# Designing a minibinder against a bacterial DUF4241 protein

The target is a bacterial DUF4241 domain-containing protein, and the binder is a 64-residue miniprotein.

Target sequence: MIPSNEWLKTWNEKRALLTCPNNLNDYFEETAVAGKKIDRLELGSVSIPTGEILVRDPLVYIQKNAEPYLIKVPIGEFPVTAAIIIPGDDDCARYAAVKVQFTAYDAIRFEEALIGTENLIDFNEGEFFGFNVDAGLACVLDKETLKHFCAFQDKFHNEHPGKNLYDDYFAALFAASYAENPDYQRKDGDWINWKIPETNYHIPFFQSGFGDGTYPVYYGFDIEGNVCSLIIQFIDIELAYSEEEQ

Starting binder: MFDFDDEGQPRIKRKGYLEQIIINLDRFQESMRDLGGRSSAAFSRSLELFEDNLEEAMRRLRRR

Backbone model:
């Protein structure tokens, strides 16, 4: 998809308003943010064969015509890390953010990734557009791996009428993930690194923090202005836990 | 919970812990209304998270 010249002009005028108000580097470098203890969990790698990256709910929002984010990212296989809010007694671990690390450089700023169809006219500071989660899961994938995921969906539904992709396929993979790597997962599982059958493409799926909602995705830009990372933020730790027990 | 402008595009503000739980409840409720057009997979996963979120919120309120 190519956005209109008018959209691109408005975007260039308003991009400063798309800045993440948090220093997301802290979520991946510190042992605590706003007094809340955090840890990291490695989720394996993601396959990015074209650089046209997407972030979507893998159970609800995988469609052939889904649009990638406007700015291309590096091509390759890249490590994916979750920033984990360490649970207290009887609480569940919450994934506050997930990062794809494209290069060895640190980001000096974080700017929301857009697809180019957003209405920028009345957009204000402190707002974001985000992506939707309706099955409490997100994934990172590429426009090419999206085509293969959609082909897998079509084959599954043709061969298994009346069944669904969670109960009759992915749930067993999540349970196996928990059995193999129980740290920071519910017994039903909270993440997998799925290899699309009959391909070498990997797509990590992971919990979306508190579950269903709409969440921002940020490009990390290094000092030279190059994309060095992509971070999905599910929980604004500073805001969520500074309100504490109200 | 979605904020829409006059042209129907959502624009979202950041939420605290309890507001996020309320959003999850609203999204779950909409998912139930739309079951005829949605995968039962979304319902199963969302219900698990809704129950966990509610119990955690209740524990936090009791600690006050």
């Amino acid at each position: 998809m190519i956005p209109s010249n008018e959209w691109l002009k408005t975007w260039n005028e308003k991009r400063a308003l798309l800045t993440c108000p948090n220093n997301l580097n802290d979520y991946f470098e510190e042992t605590a943010v706003a007094g809340k203890k955090i840890d990291r969990l490695e989720l394996g790698s993601v396959s990015i064969p074209t650089g046209e990256i997407l972030v979507r709910d893998p159970l609800v929002y995988i469609q052939k015509n889904a649009e990638p984010y406007l700015i291309k990212v590096p091509i390759g296989e890249f490590p994916v890390t979750a920033a984990i809010i360490i649970p207290g007694d009887d609480d569940c671990a919450r994934y506050a953010a997930v990062k794809v690390q494209f290069t060895a450089y640190d980001a000096i700023r974080f700017e929301e990734a857009l697809i180019g169809t957003e209405n920028l006219i009345d957009f204000n500071e402190g707002e974001f557009f985000g992506f939707n989660v309706d099955a409490g899961l997100a994934c990172v994938l590429d426009k090419e791996t999206l085509k293969h995921f959609c082909a897998f969906q079509d084959k599954f539904h043709n061969e298994h009428p009346g069944k669904n992709l969670y109960d009759d396929y992915f749930a067993a993979l999540f349970a196996a993930s928990y059995a193999e790597n129980p740290d920071y997962q519910r017994k039903d599982g909270d993440w997998i690194n799925w290899k699309i059958p009959e391909t070498n493409y990997h797509i990590p799926f992971f919990q979306s923090g508190f579950g269903d909602g709409t969440y921002p995705v940020y490009y990390g830009f290094d000092i030279e202005g190059n994309v060095c990372s992509l971070i999905i933020q599910f929980i604004d730790i500073e805001l969520a836990y500074s309100e504490e027990e109200q | 919970m979605f904020d829409f402008d006059d042209e129907g595009q959502p624009r979202i503000k950041r939420k605290g812990y309890l507001e996020q739980i309320i959003i999850n409840l609203d999204r779950f409720q909409e998912s139930m209304r739309d079951l005829g057009g949605r995968s039962s997979a979304a319902f199963s996963r969302s219900l698990e998270l809704f129950e966990d979120n509610l119990e955690e919120a209740m524990r936090r309120l009791r600690r006050r």

A short binder strand pairs with the target's strand at F128. The binder's first helix lies across target F210, while its second runs from target Y166 past D188 and D190 to D91. All structures and binding effects here are a model's predictions, not measurements. Each step makes substitutions in the running best, and residues belong to the binder unless labeled as the target's.

## Step 1

R14->E/Y17->I/R27->P/R45->Q: probable impairment of predicted binding. The model cannot place this variant reliably, so it is dropped. The original arginines at 14, 27 and 45 form salt bridges with target D236, D134 and D190, respectively, and Y17 rests against target F210. Losing those charges and putting proline in a helix are plausible causes, but their effects cannot be separated.

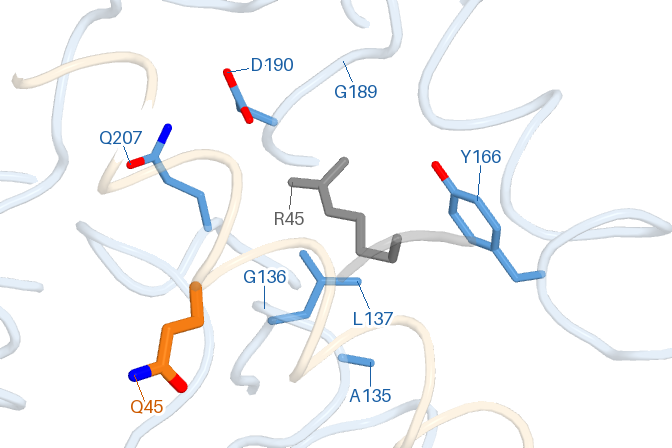
R45->Q, laid onto the earlier pose near target Y166 and D190, with the old side chain gray, the new one orange and target residues blue. Only one of the repeated predictions is pictured each time, with dashes for its possible hydrogen bonds; the text follows the consensus of the predictions, so the two can differ.

## Step 2

Per the model, D6->R/I12->V/Q20->N/S46->Q probably enhances recognition of the target, and it becomes the running best. In the second helix, Q46 keeps serine's hydrogen bond to target D212, trades the backbone of target D134 for that of G136, and packs against target A135. V12 preserves the strand pairing, N20 still meets target F210, and loop residue R6 finds no stable partner. The longer reach of Q46 may help, though no substitution is tested alone.

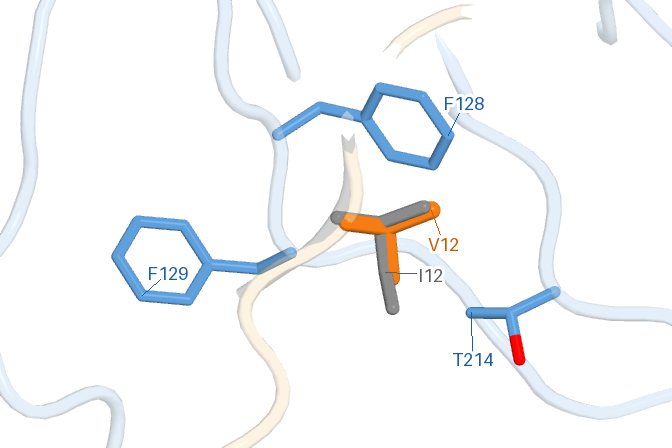
I12->V beside target F128, F129 and T214.

## Step 3

The binder carrying Q9->T/R14->P/E48->K/L49->R is predicted to underperform the running best and is discarded. No reliable pose emerges. Proline cannot reproduce the hydrogen bonds from loop residue R14 to target Y218 and Q233, or its salt bridge to target D236. That is one possible cause, alongside the charge changes in the second helix.

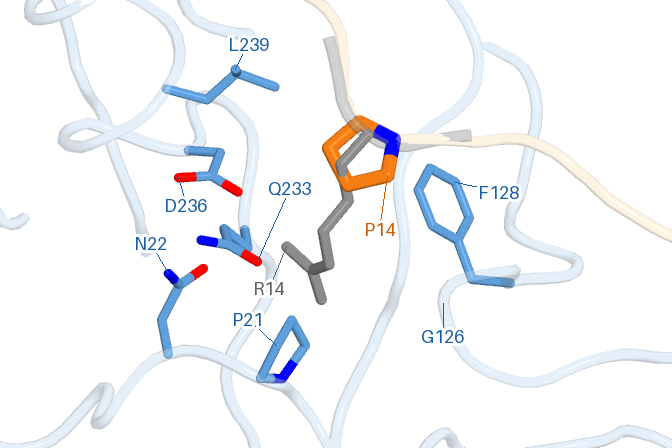
R14->P near target F128, Q233 and D236.

## Step 4

Modeled next is Q46->H/N53->D, which appears to impair binding and is rejected. Its placement is again uncertain. Before the change, both helix residues donate hydrogen bonds: Q46 to target D212, and N53 to the backbone of target F210. Aspartate lacks asparagine's donor group, and histidine's rigid ring may suit the site less well than glutamine.

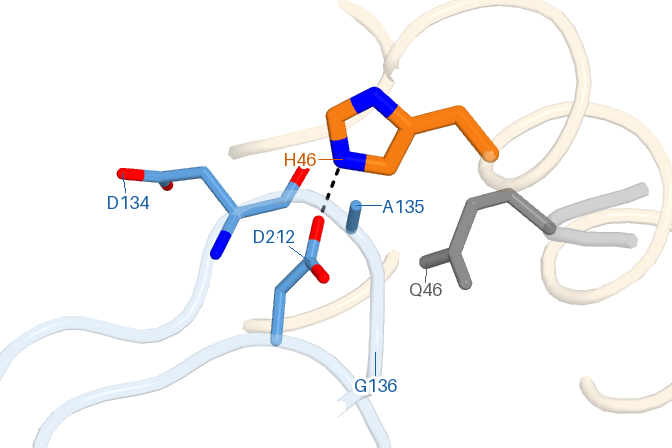
Q46->H near target A135, G136 and D212.

## Step 5

F28->K: probable impairment of predicted binding, so phenylalanine stays. F28, in the first helix, only grazes target D212, whereas lysine forms a salt bridge with it. However, the binder shifts, and Y17 and N20 lose contact with target F210. The new charge pair apparently does not pay for the rearrangement.

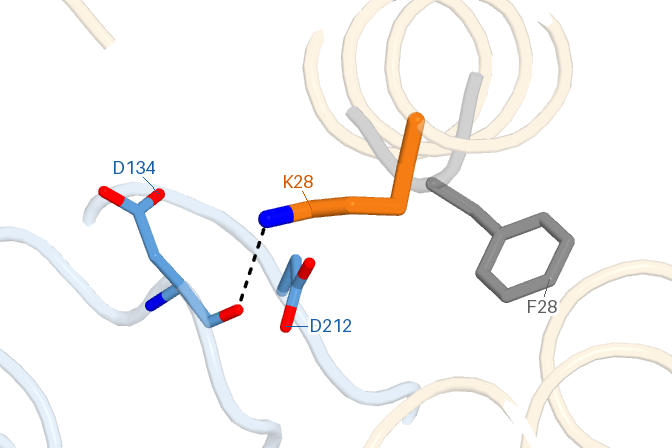
F28->K beside target D134 and D212.

## Step 6

Per the model, R14->N/K15->Y/S44->L/R64->H probably impairs recognition and is set aside. N14 loses arginine's polar network and merely brushes target L239, while the other new residues remain peripheral. The binder moves, and V12 no longer pairs with target F128. This suggests that R14 helps hold the neighboring strand in place.

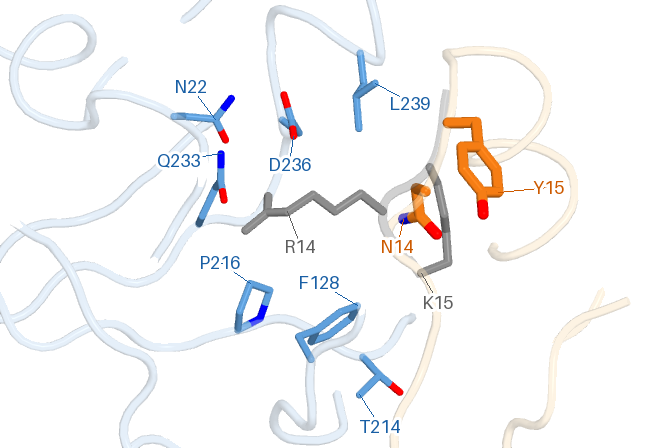
R14->N/K15->Y near target F128, D236 and L239.

## Step 7

The binder carrying P10->Q outperforms the running best in predicted binding and replaces it. P10 makes only glancing contact with the target strand. Q10 pairs with the backbone of target G130 and hydrogen-bonds to target N132, while R6 now reaches target N132 and D134. Proline has no backbone NH, so replacing it probably allows the strand pairing to extend.

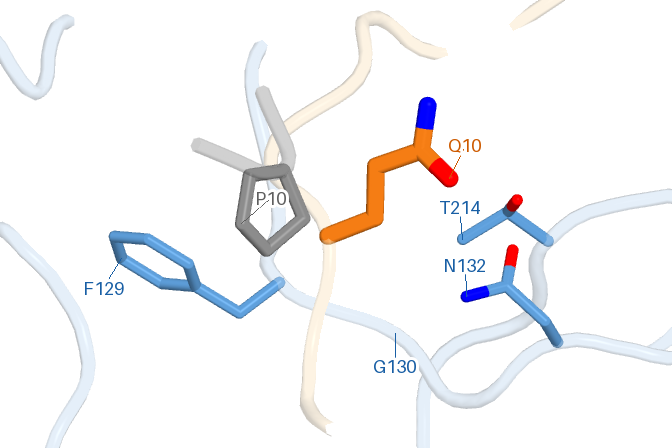
P10->Q beside target G130 and N132.

## Step 8

Modeled here is A42->L/L49->R, which appears to enhance binding and is carried forward. Near the start of the second helix, leucine packs against target L59, A135 and Y166, which alanine hardly reaches. R49 retains contact with target R186, despite their like charges, and adds salt bridges to target D188 and D190. Both the filled hydrophobic space and the charge pairing may contribute. L49->R also appeared in step 3, a reminder that a losing combination does not condemn each member.

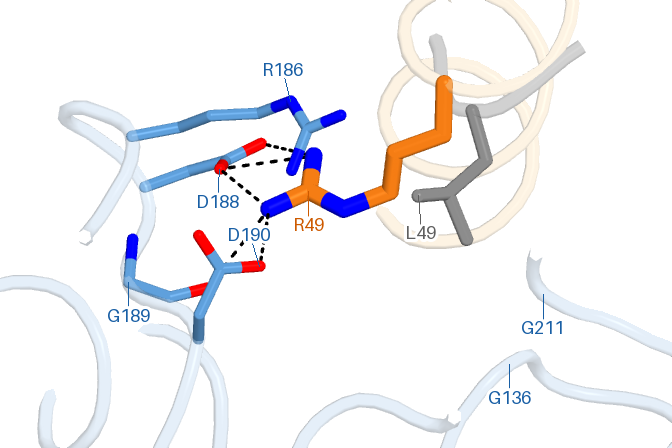
L49->R among target R186, D188 and D190.

## Step 9

R14->K: probable impairment of predicted binding, so arginine is retained. Lysine keeps the same partners, including target Y218, Q233 and D236, and only the distant contact between D52 and target C92 disappears. The contacts do not explain the result, although arginine's broad guanidinium group may serve several partners with better geometry.

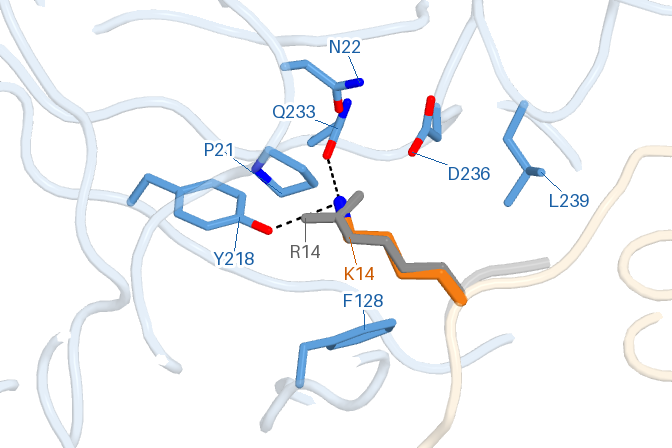
R14->K near target Y218, Q233 and D236.

## Step 10

Per the model, D5->P probably leaves recognition intact, and the running best stands. In the N-terminal loop, proline packs against target Y61, which aspartate only skims. E7 loses its own contact with that ring, so the changes may cancel.

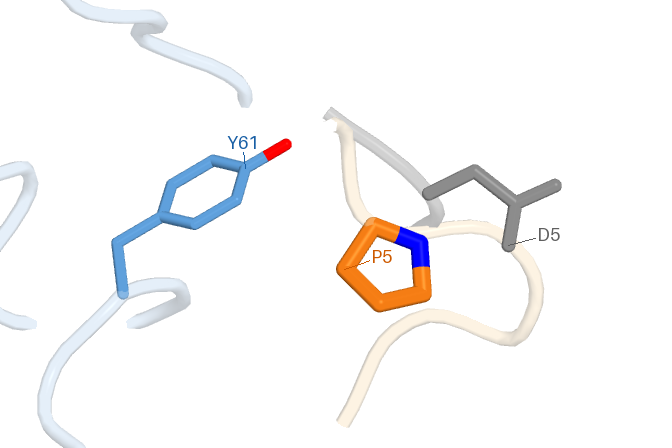
D5->P beside target Y61.

## Step 11

The binder carrying A41->L roughly matches the running best in predicted binding and is not adopted. Both helix residues pack against target Y166 and D167 and bond to the latter through their backbone. The larger side chain finds no new partner, suggesting that alanine is enough.

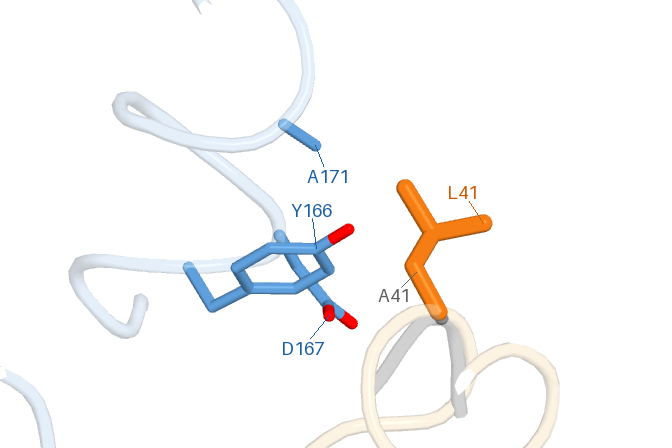
A41->L beside target Y166 and D167.

## Step 12

Modeled next is R11->V/I23->L/R45->H/R59->Y, which appears to impair binding severely and is dropped. On the strand, V11 loses arginine's salt bridge to target E127. In the second helix, H45 gives up those to target D188 and D190, and Y59 loses the one to target D91. Position 23 contributes little contact either way. Removing positive charge opposite several acidic sites is the likely cost.

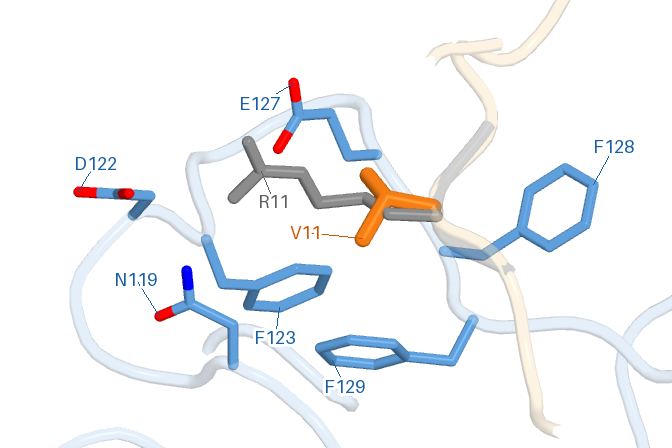
R11->V near target D122, E127 and F129.

## Step 13

R45->N: probable severe impairment of predicted binding, so R45 stays. Arginine lies against target Y166 and forms salt bridges with target D188 and D190. Short, neutral asparagine scarcely engages this site, and R49 also loses its bridge to target D188. This single substitution points to a need for reach and positive charge, consistent with the glutamine and histidine variants.

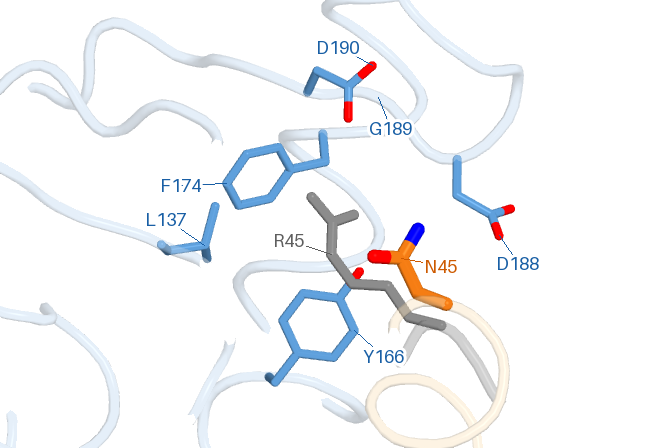
R45->N near target Y166, D188 and D190.

## Step 14

Per the model, M1->Q/D5->E/N20->P/A41->P probably impairs recognition and is rejected. Q1 loses methionine's contact with target N164, and E5 has no lasting partner. Both prolines preserve their local packing, but P41 loses the backbone hydrogen bond to target D167. P20 may also distort the first helix, where Y17 leaves target F210 and A240.

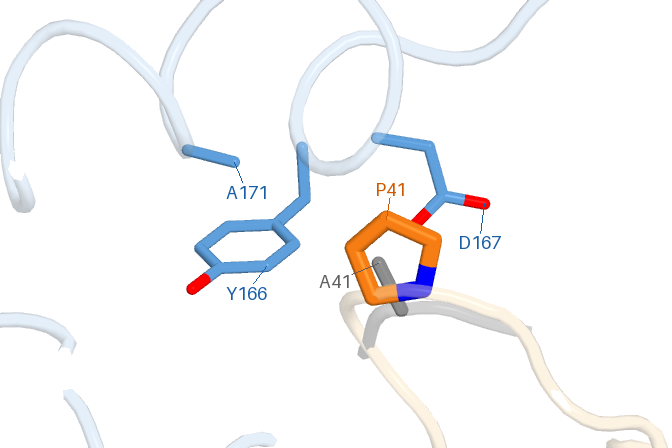
A41->P beside target Y166 and D167.

## Step 15

The binder carrying I23->R/L42->I/Q46->R/R64->K falls far below the running best in predicted binding and is discarded. I42 keeps leucine's packing partners but loses the backbone bond to target D167, as does S40. R46 gains a salt bridge to target D212, and positions 23 and 64 stay marginal. Beta-branched isoleucine or bulky arginine may unseat the helix start, though the contacts do not clearly account for so large a loss.

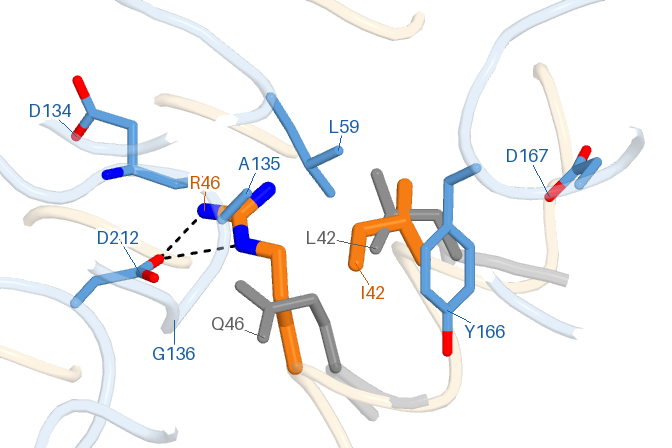
L42->I/Q46->R near target A135, Y166, D167 and D212.

## Step 16

Modeled here is R6->K/Q9->T/R11->K/E56->A, which appears to impair binding and is not kept. K6 loses the salt bridge to target D134, T9 the hydrogen bond to the backbone of target F131, and A56 the salt bridge to target R94. K11 still pairs with target E127 but no longer packs against target D122. Several modest losses may add up.

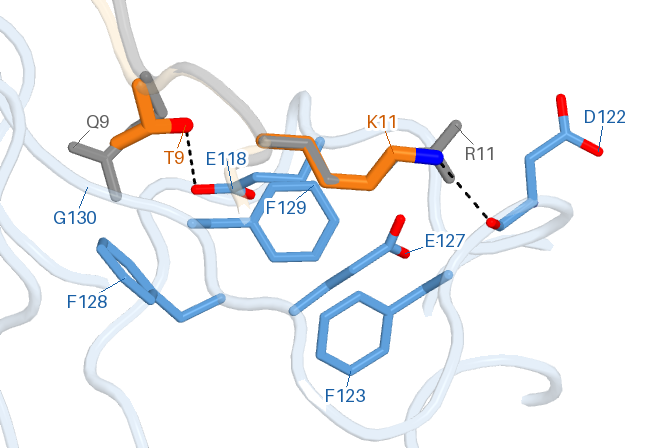
R11->K/Q9->T near target E118, D122 and E127.

## The resulting design

The overall best comes from step 8 and carries D6->R/P10->Q/I12->V/Q20->N/A42->L/S46->Q/L49->R. It is predicted to bind far better than the start, with a confidently modeled interface.

Final binder: MFDFDREGQQRVKRKGYLENIIINLDRFQESMRDLGGRSSALFSRQLERFEDNLEEAMRRLRRR

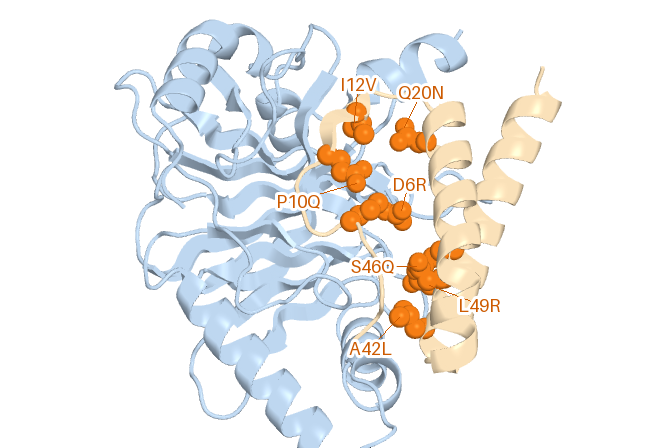
The whole final complex, with the target pale blue, the binder pale orange and side chains that differ from the start as orange spheres.

## What this target wants

The predictions favor a strand at binder positions 10 to 12 that pairs with target G130 and F128, with glutamine preferred to proline at 10. They also favor arginines facing the target's acidic groups. The clearest cases are R45, opposite target D188 and D190, and R14, opposite target D236, where even lysine falls short. R6, R11, R27, R49 and R59 make similar contacts, but their support comes from combined substitutions.

Between these charged sites, the favored design sets Y17, N20 and I21 against target F210, and L42 against target L59, A135 and Y166. Neutral amides at 46 and 53 supply hydrogen bonds, and E56 pairs with target R94. Positions 5 and 41 tolerate some change.

The predictions argue against shortening or neutralizing the anchoring arginines, and suggest caution with helix prolines and with changes that disturb the backbone bonds to target D167. They also disfavor lysine at 28, where a new salt bridge comes with a shifted pose and lost packing.